# Shaping a nanobody against a HigA family antidote protein

A tyrosine on one of the target's helices, offering both a flat ring and a hydroxyl group, was the landmark of the site examined here. The target was a bacterial addiction module antidote protein of the HigA family, and the binder was a nanobody (VHH) with three binding loops, CDR1, CDR2 and CDR3.

Target sequence: MTRKRNPSTPGDILKHEFMEPLSLTAYRVAKQTGLQPIHISEIIKGKRRITAETSLLLGKFLGTSATYWMDLQTSHDLRIAQREMADRLKAVMPYVA

Starting binder: QVQLQESGGGLVQPGGSLTLSCAASGYTDSIIYLGWFRQAPGKENEGVAAINTKNGFTTYADSVKGRFTISRDNAKDTVYLRMNSLKPEDTAIYYCASLVIDEEDHEVEDYWGQGTQVTVSS

Predicted starting complex, target first:
Amino acid sequence: MTRKRNPSTPGDILKHEFMEPLSLTAYRVAKQTGLQPIHISEIIKGKRRITAETSLLLGKFLGTSATYWMDLQTSHDLRIAQREMADRLKAVMPYVA
Amino acid sequence: QVQLQESGGGLVQPGGSLTLSCAASGYTDSIIYLGWFRQAPGKENEGVAAINTKNGFTTYADSVKGRFTISRDNAKDTVYLRMNSLKPEDTAIYYCASLVIDEEDHEVEDYWGQGTQVTVSS
């Protein structure tokens, strides 16, 4: 039995793929990482970006790589930027060697 | 991918003990958590216990704290759930589950065993 998810933000992944299945609260995550509970809550809601410091702390606590959370943030930022600047991207021609 | 095989379920009287085991095989290096969920008839799945395969962090549902212990052997890829002081409300199908992350595309997947029945009745 296999279930797949494709959450849209790093906070969605944190909440739905880690916290809920593991019965972790924002308070518990904050306490174990040294982050503020409000920061965790804001990340979950998509209102706060994941920084390098947060990625290191979440990675160590949750057992992911140190870069995983920041890589999710980067992927999300690129998805948003690609949507917002689609016409501008079309105007840029690929380099041909 | 990942295959999970549970064993150790059965019938036991209230106050008794059982130990469940779960052997993982396949691409197990991608597993970051192994753990147990349970589903009683007519109820939703609930997480019971989990252990992080990288740092050993464990989590437990409040309803089982102090009675259940999750552990992993030194060879890894096998986890155990020691269940003590069993109660009728612990009766459920217990599923081993794994959380897997693909670092390249960031996909989060879970893989589940077939389940093993635990019945606690007088």
């Amino acid at each position: 039995m296999t279930r797949k998810r494709n959450p849209s933000t790093p906070g969605d992944i944190l909440k739905h793929e880690f916290m809920e299945p593991l019965s972790l609260t924002a308070y518990r995550v904050a306490k174990q990482t040294g982050l503020q509970p409000i920061h965790i809550s804001e990340i979950i809601k998509g209102k706060r970006r994941i920084t390098a410091e947060t990625s290191l702390l979440l990675g160590k606590f949750l057992g992911t790589s140190a870069t995983y959370w920041m890589d999710l943030q980067t992927s999300h930022d690129l998805r948003i930027a690609q949507r917002e600047m689609a016409d501008r991207l079309k105007a840029v021609m690929p380099y041909v060697a | 991918q990942v295959q999970l095989q549970e064993s150790g379920g059965g019938l036991v009287q209230p106050g008794g003990s059982l130990t469940l085991s779960c052997a993982a095989s396949g691409y197990t290096d991608s597993i970051i958590y192994l753990g147990w969920f349970r589903q009683a008839p007519g109820k939703e799945n609930e997480g019971v216990a989990a252990i992080n395969t990288k740092n050993g962090f464990t989590t437990y549902a409040d309803s089982v704290k102090g009675r259940f212990t999750i552990s992993r052997d030194n060879a890894k890829d096998t986890v155990y759930l020691r269940m003590n002081s069993l109660k009728p409300e612990d009766t459920a199908i217990y599923y081993c589950a794994s959380l897997v992350i693909d670092e390249e595309d960031h996909e989060v997947e879970d893989y589940w065993g077939q389940g093993t029945q635990v019945t606690v009745s007088s």

Every structure and effect reported here was computed rather than measured. Residues are numbered sequentially along each chain, not by an antibody scheme. All changes were made to the binder, each time on the best design so far.

## The CDR1 and CDR2 loops

N52H replaced a small amide in CDR2 with an imidazole ring. The starting design had no reliable placement on the target, so no partners could be assigned to Asn52 or any of its other residues. With this change, predicted affinity decreased relative to the start. The variant could not be placed either, leaving the loss unexplained.

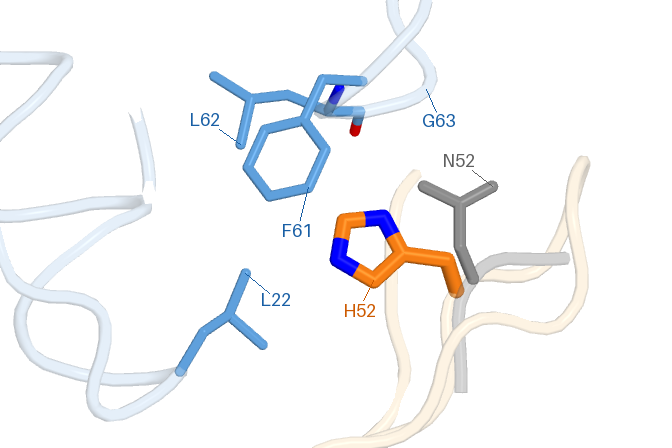
N52H with target Leu22, Phe61, Leu62 and Gly63, showing the old side chain in gray, the new one in orange and target residues in blue. Throughout, dashed lines are the polar contacts of just the one model drawn; the description keeps to bonds found in a majority of the models.

Y33Q exchanged the aromatic Tyr33 of CDR1, its partners unknown, for a flexible amide. The substitution reduced predicted affinity for the target. Losing the ring may have removed useful packing surface, but the pose was too uncertain to confirm this.

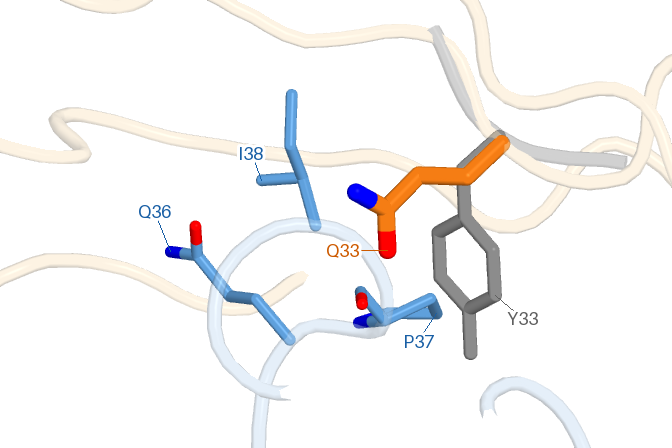
Y33Q, with the old binder laid onto the new pose and target Gln36, Pro37 and Ile38 drawn.

I32V shortened the neighboring Ile32 by one carbon while keeping it branched and nonpolar. When introduced into this binder, it had about no effect on modelled binding and was not kept. The pose stayed unresolved, and the change may simply have been too conservative to matter.

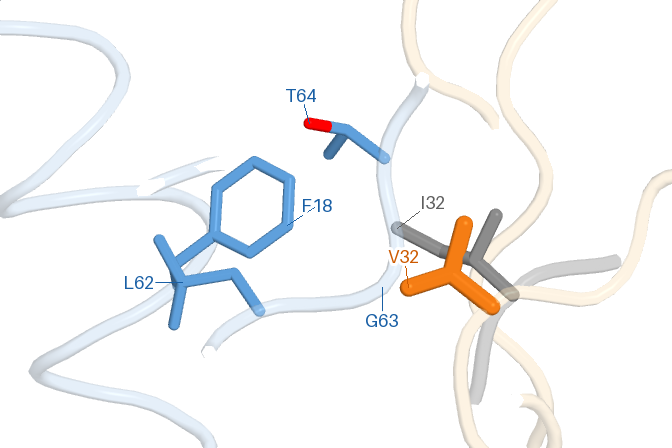
I32V with target Phe18, Leu62, Gly63 and Thr64.

T59D put a negative charge in place of the small, neutral Thr59 of CDR2. After this change, the binder showed a loss in predicted affinity relative to the start, which remained the best design so far. There were no dependable contacts to explain why.

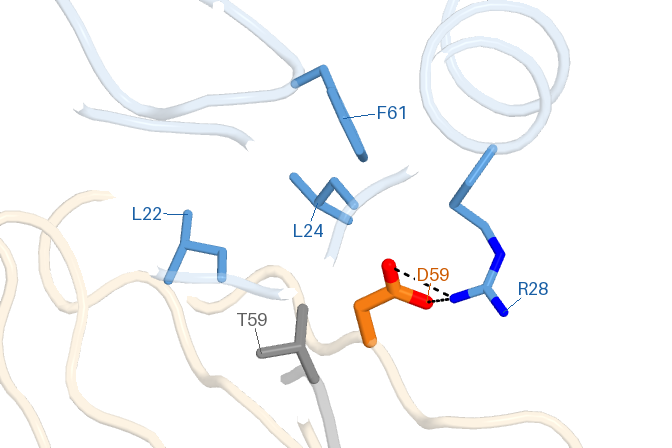
T59D with target Leu22, Leu24, Arg28 and Phe61.

## Polar positions in CDR3 and CDR2

E109D shortened Glu109 in CDR3, another residue without known partners, and preserved its charge. It was predicted to be a wash and was set aside. Asp109 made no consistent contact with the target, which may be why the change mattered so little.

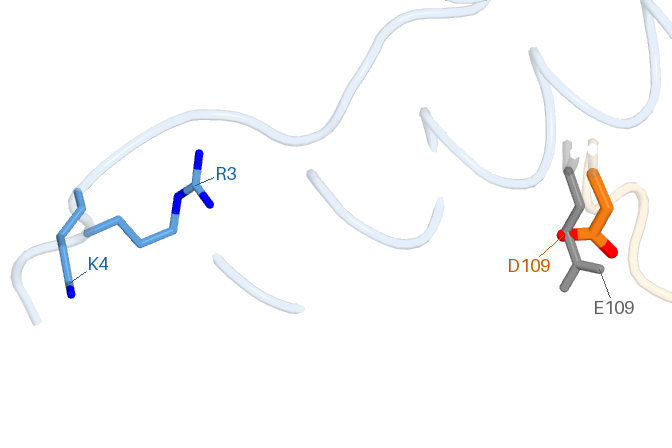
E109D with target Arg3 and Lys4.

N55H swapped the amide of CDR2's Asn55, also without assigned partners, for a larger ring that could still form hydrogen bonds. Predicted affinity increased relative to the start, and N55H was carried forward. The binder now had a defined pose, in which His55 hydrogen-bonded to the backbone of target Phe61 near the end of a helix. Backbone groups at helix ends often lack partners, and histidine may have reached this one better than asparagine could.

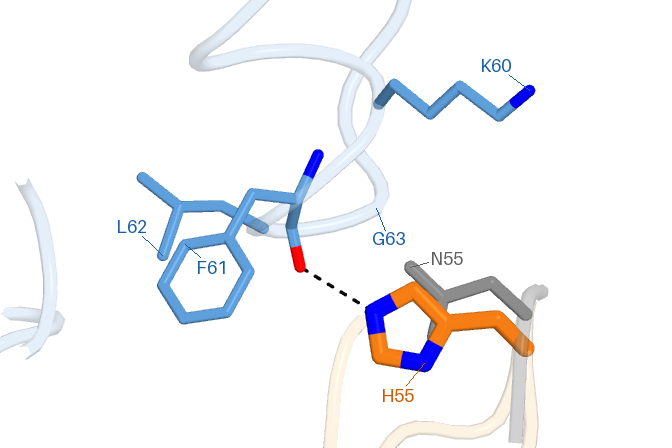
N55H with target Lys60, Phe61, Leu62 and Gly63.

## CDR3 beside target Tyr68

E103Y replaced Glu103 in CDR3, which had hydrogen-bonded to target Ser65 and rested against target Tyr68. The substitution was roughly neutral with respect to predicted affinity and was not adopted. Tyr103 bonded to the backbone of Ser65 and lay against both Ser65 and Tyr68. Elsewhere, binder Ile101 traded target Phe18 for Thr64, and binder Val108 lost touch with target Ile13, so gains and losses may have cancelled.

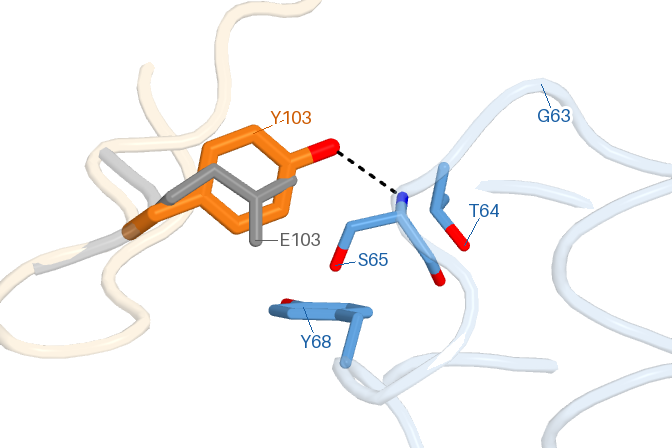
E103Y with target Gly63, Thr64, Ser65 and Tyr68.

H106L put a nonpolar side chain in place of CDR3's His106, which had touched target Tyr68, Asp71 and Leu72 and bonded to Tyr68 through its own backbone. Introduced into the N55H design, it left modelled binding about the same, so the best design so far did not change. Leu106 kept all of those contacts, suggesting that they did not require an imidazole. Binder Ile101 again moved from target Phe18 to Thr64, and binder Glu103 lost its bond to target Ser65.

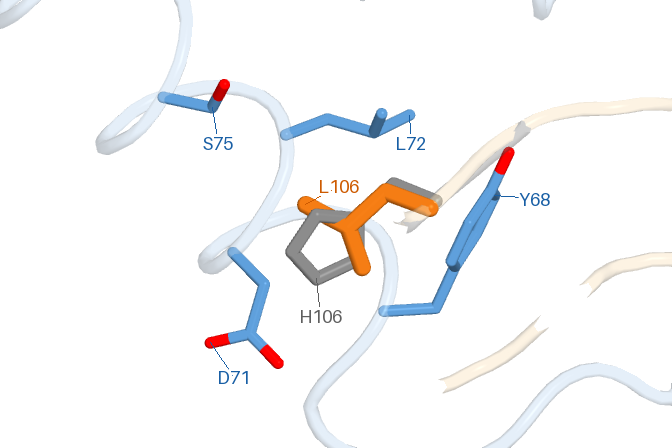
H106L with target Tyr68, Asp71, Leu72 and Ser75.

## Either side of the target's Gly63 to Ser65 loop

H55G and F57I together removed two rings from CDR2. His55 had bonded to the backbone of target Phe61, while Phe57 had no regular partner. After these changes, the binder showed a large loss in predicted affinity relative to the N55H design, and its placement became uncertain. Losing the histidine's bond was a plausible cause, although this variant could not separate the two changes.

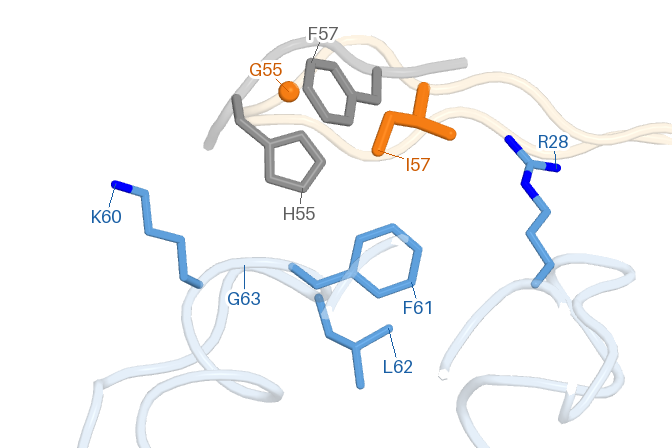
H55G and F57I with target Arg28, Lys60, Phe61 and Leu62.

I101Y and E109Y placed two tyrosines in CDR3. Ile101 had nestled against target Phe18 and Tyr68, and Glu109 had leaned on target Lys4. The pair was predicted to be a major setback and was dropped. No trustworthy pose remained. A tyrosine may have been too bulky for the space at binder position 101, but the loss of an acid near the target's lysine could also have contributed.

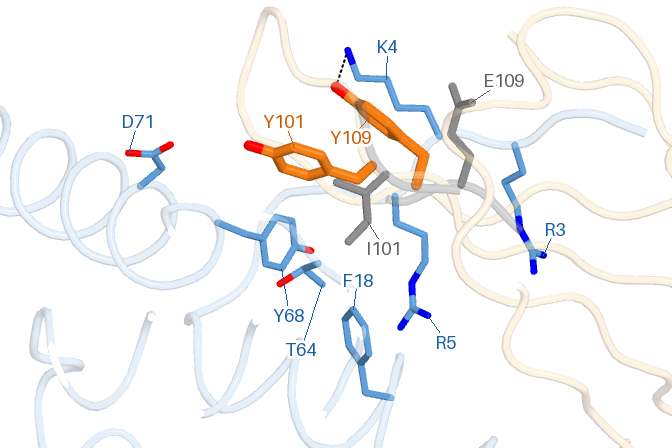
I101Y and E109Y with target Lys4, Phe18, Thr64 and Tyr68.

E103Y and H106L were next combined on the N55H design, where Glu103 had contacted target Ser65 and Tyr68, and His106 had contacted target Tyr68, Asp71 and Leu72. Predicted affinity rose above that of the best design so far, and both changes were carried forward with N55H.

Tyr103 bonded to the backbone of target Ser65 and pressed against Ser65 and Tyr68. Leu106 kept the histidine's packing partners, though not its backbone bond. Binder Ile101 gained target Thr64, while both it and binder Ile32 lost target Phe18. The new side chains may have jointly given Tyr68 a better nonpolar surround, but the contacts did not clearly explain why two individually neutral changes helped together.

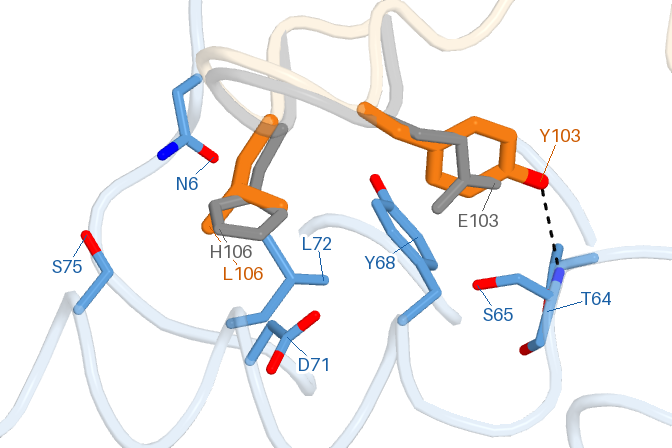
E103Y and H106L with target Ser65, Tyr68, Asp71 and Leu72.

H55G, this time alone, removed the CDR2 side chain that bonded to the backbone of target Phe61. The substitution greatly reduced predicted affinity. Gly55 found no lasting contact, the pose shifted, and binder Tyr33 lost both its bond to the backbone of target Glu17 and its packing against target Phe18. His55 therefore seemed to help orient the whole binder, consistent with its advantage over asparagine. Glycine's flexibility may have added to the loss.

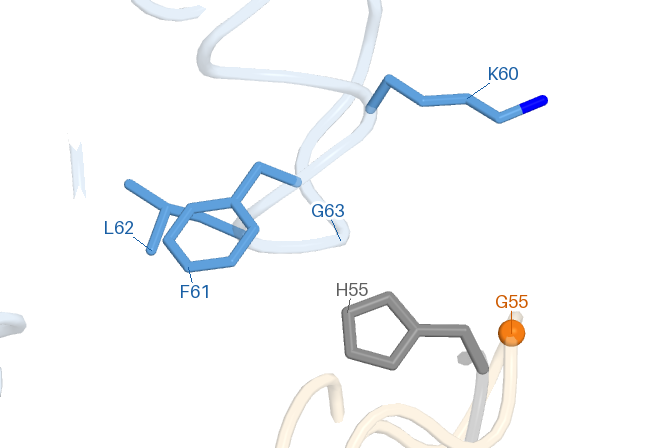
H55G with target Lys60, Phe61, Leu62 and Gly63.

Y103L replaced the CDR3 tyrosine that bonded to the backbone of target Ser65 and lay against Ser65 and Tyr68. When introduced into this binder, it severely impaired modelled binding, and the pose could no longer be established. Leucine has neither a flat ring nor a hydrogen-bonding group. Since both glutamate and tyrosine had been able to bond to Ser65, nonpolar bulk alone was probably insufficient here.

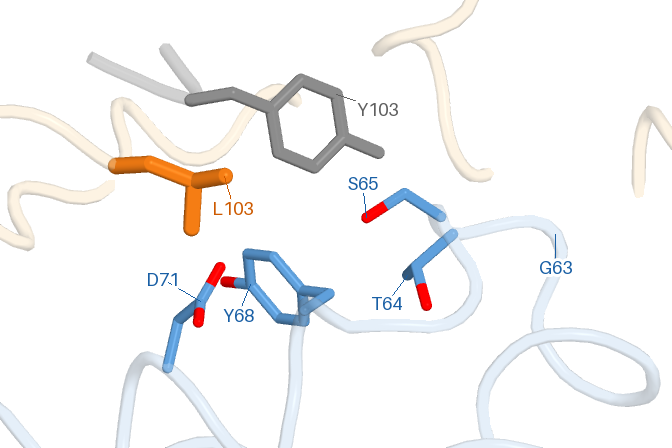
Y103L with target Thr64, Ser65, Tyr68 and Asp71.

## The surface spanning target Phe18 and Tyr68

Y33V and E107A shrank side chains in CDR1 and CDR3, respectively. Tyr33 had bonded to the backbone of target Glu17 and covered target Phe18 and Leu22, whereas Glu107 had no persistent contact. After the pair, the binder showed a steep loss in expected affinity and had no settled position. The missing ring was the likelier cause, in line with Y33Q, but neither change was tested alone.

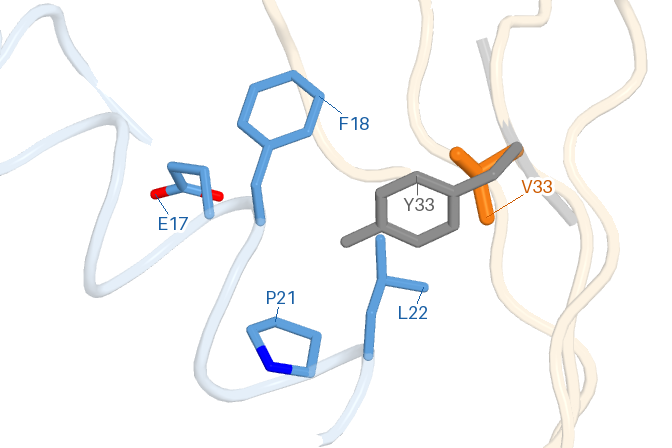
Y33V, with the variant laid onto the earlier design's pose and target Glu17, Phe18, Pro21 and Leu22 drawn.

I101F and Y103D altered two CDR3 residues that both touched target Tyr68, with Ile101 also meeting target Thr64 and Tyr103 bonding to target Ser65. The computed result was a large setback, and the design with N55H, E103Y and H106L stayed in place. No reliable contacts could be read. Phenylalanine may have crowded position 101, or aspartate may have been too short to do the work of tyrosine or glutamate at 103.

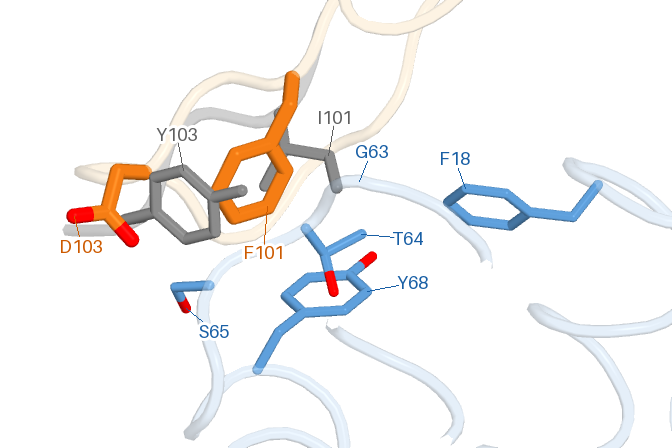
I101F and Y103D with target Phe18, Thr64, Ser65 and Tyr68.

Y33W and D110K enlarged the CDR1 ring and reversed a charge in CDR3. Tyr33 had engaged target Glu17, Phe18 and Leu22, while Asp110 had only grazed target Met1 and Arg3. Predicted affinity increased greatly relative to the best design so far, and both changes were kept.

Trp33 settled against target Leu22 and Leu62 and hydrogen-bonded to the backbone of Leu62. Lys110 formed a salt bridge with target Glu17 and lay against target Pro21. Binder Ile32, His55 and Phe57 gained packing against target Phe18, Phe61 and Arg28, respectively, while binder Lys54 and Leu99 lost target Gly63 and Glu17. The broad indole plausibly suited the leucine patch, and the lysine complemented an acidic residue, but their separate contributions remained unknown.

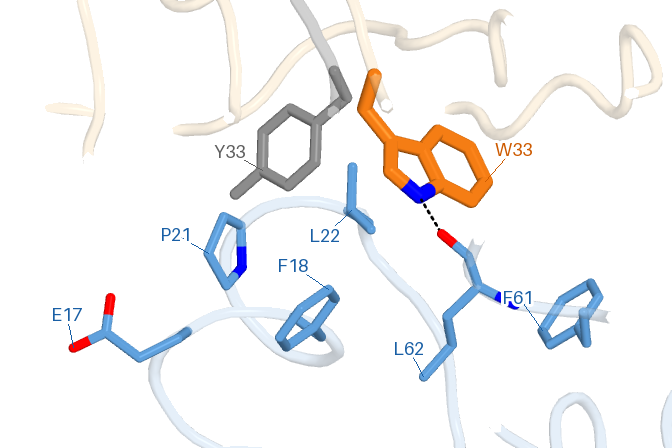
Y33W with target Glu17, Phe18, Pro21, Leu22, Phe61 and Leu62.

## The whole interface

The best design overall carried Y33W, N55H, E103Y, H106L and D110K. Its predicted binding was far better than that of the start, and its interface was modelled with confidence.

Final binder: QVQLQESGGGLVQPGGSLTLSCAASGYTDSIIWLGWFRQAPGKENEGVAAINTKHGFTTYADSVKGRFTISRDNAKDTVYLRMNSLKPEDTAIYYCASLVIDYEDLEVEKYWGQGTQVTVSS

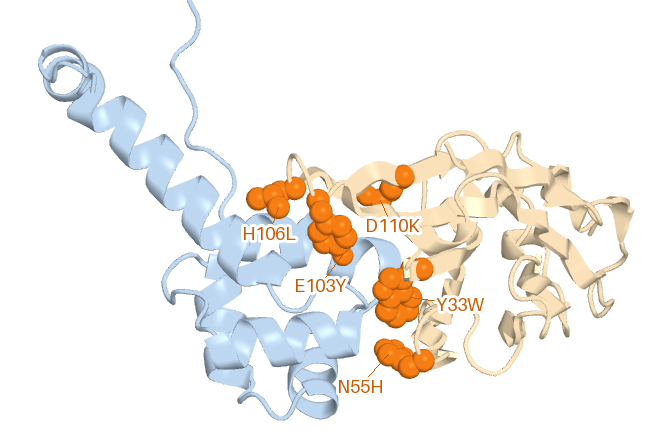
The final complex, with the target in pale blue, the binder in pale orange and side chains that differ from the start as orange spheres.

The predictions favored a binder that covered the target's nonpolar helical surfaces while hydrogen-bonding to nearby backbone. Around target Leu22, Phe61 and Leu62, this meant a large aromatic residue at binder position 33 and a hydrogen-bonding histidine at 55. Binder Asn52 and Thr59, whose replacement had lowered predicted affinity, bonded to the backbones of target Leu62 and Leu22 in the final model.

Around target Tyr68, the favored binder residues were isoleucine at 101 and the pairing of tyrosine at 103 with leucine at 106. Binder Ile32, Leu99 and Val108 supplied aliphatic cover for target Phe18. A lysine at 110, facing target Glu17, was favored in company with Trp33.

The predictions argued against glycine at binder position 55, leucine at 103, histidine at 52, aspartate at 59 and removing the ring at 33. Aromatic residues at 101 and aspartate at 103 also looked unfavorable, although they were only tried alongside other changes.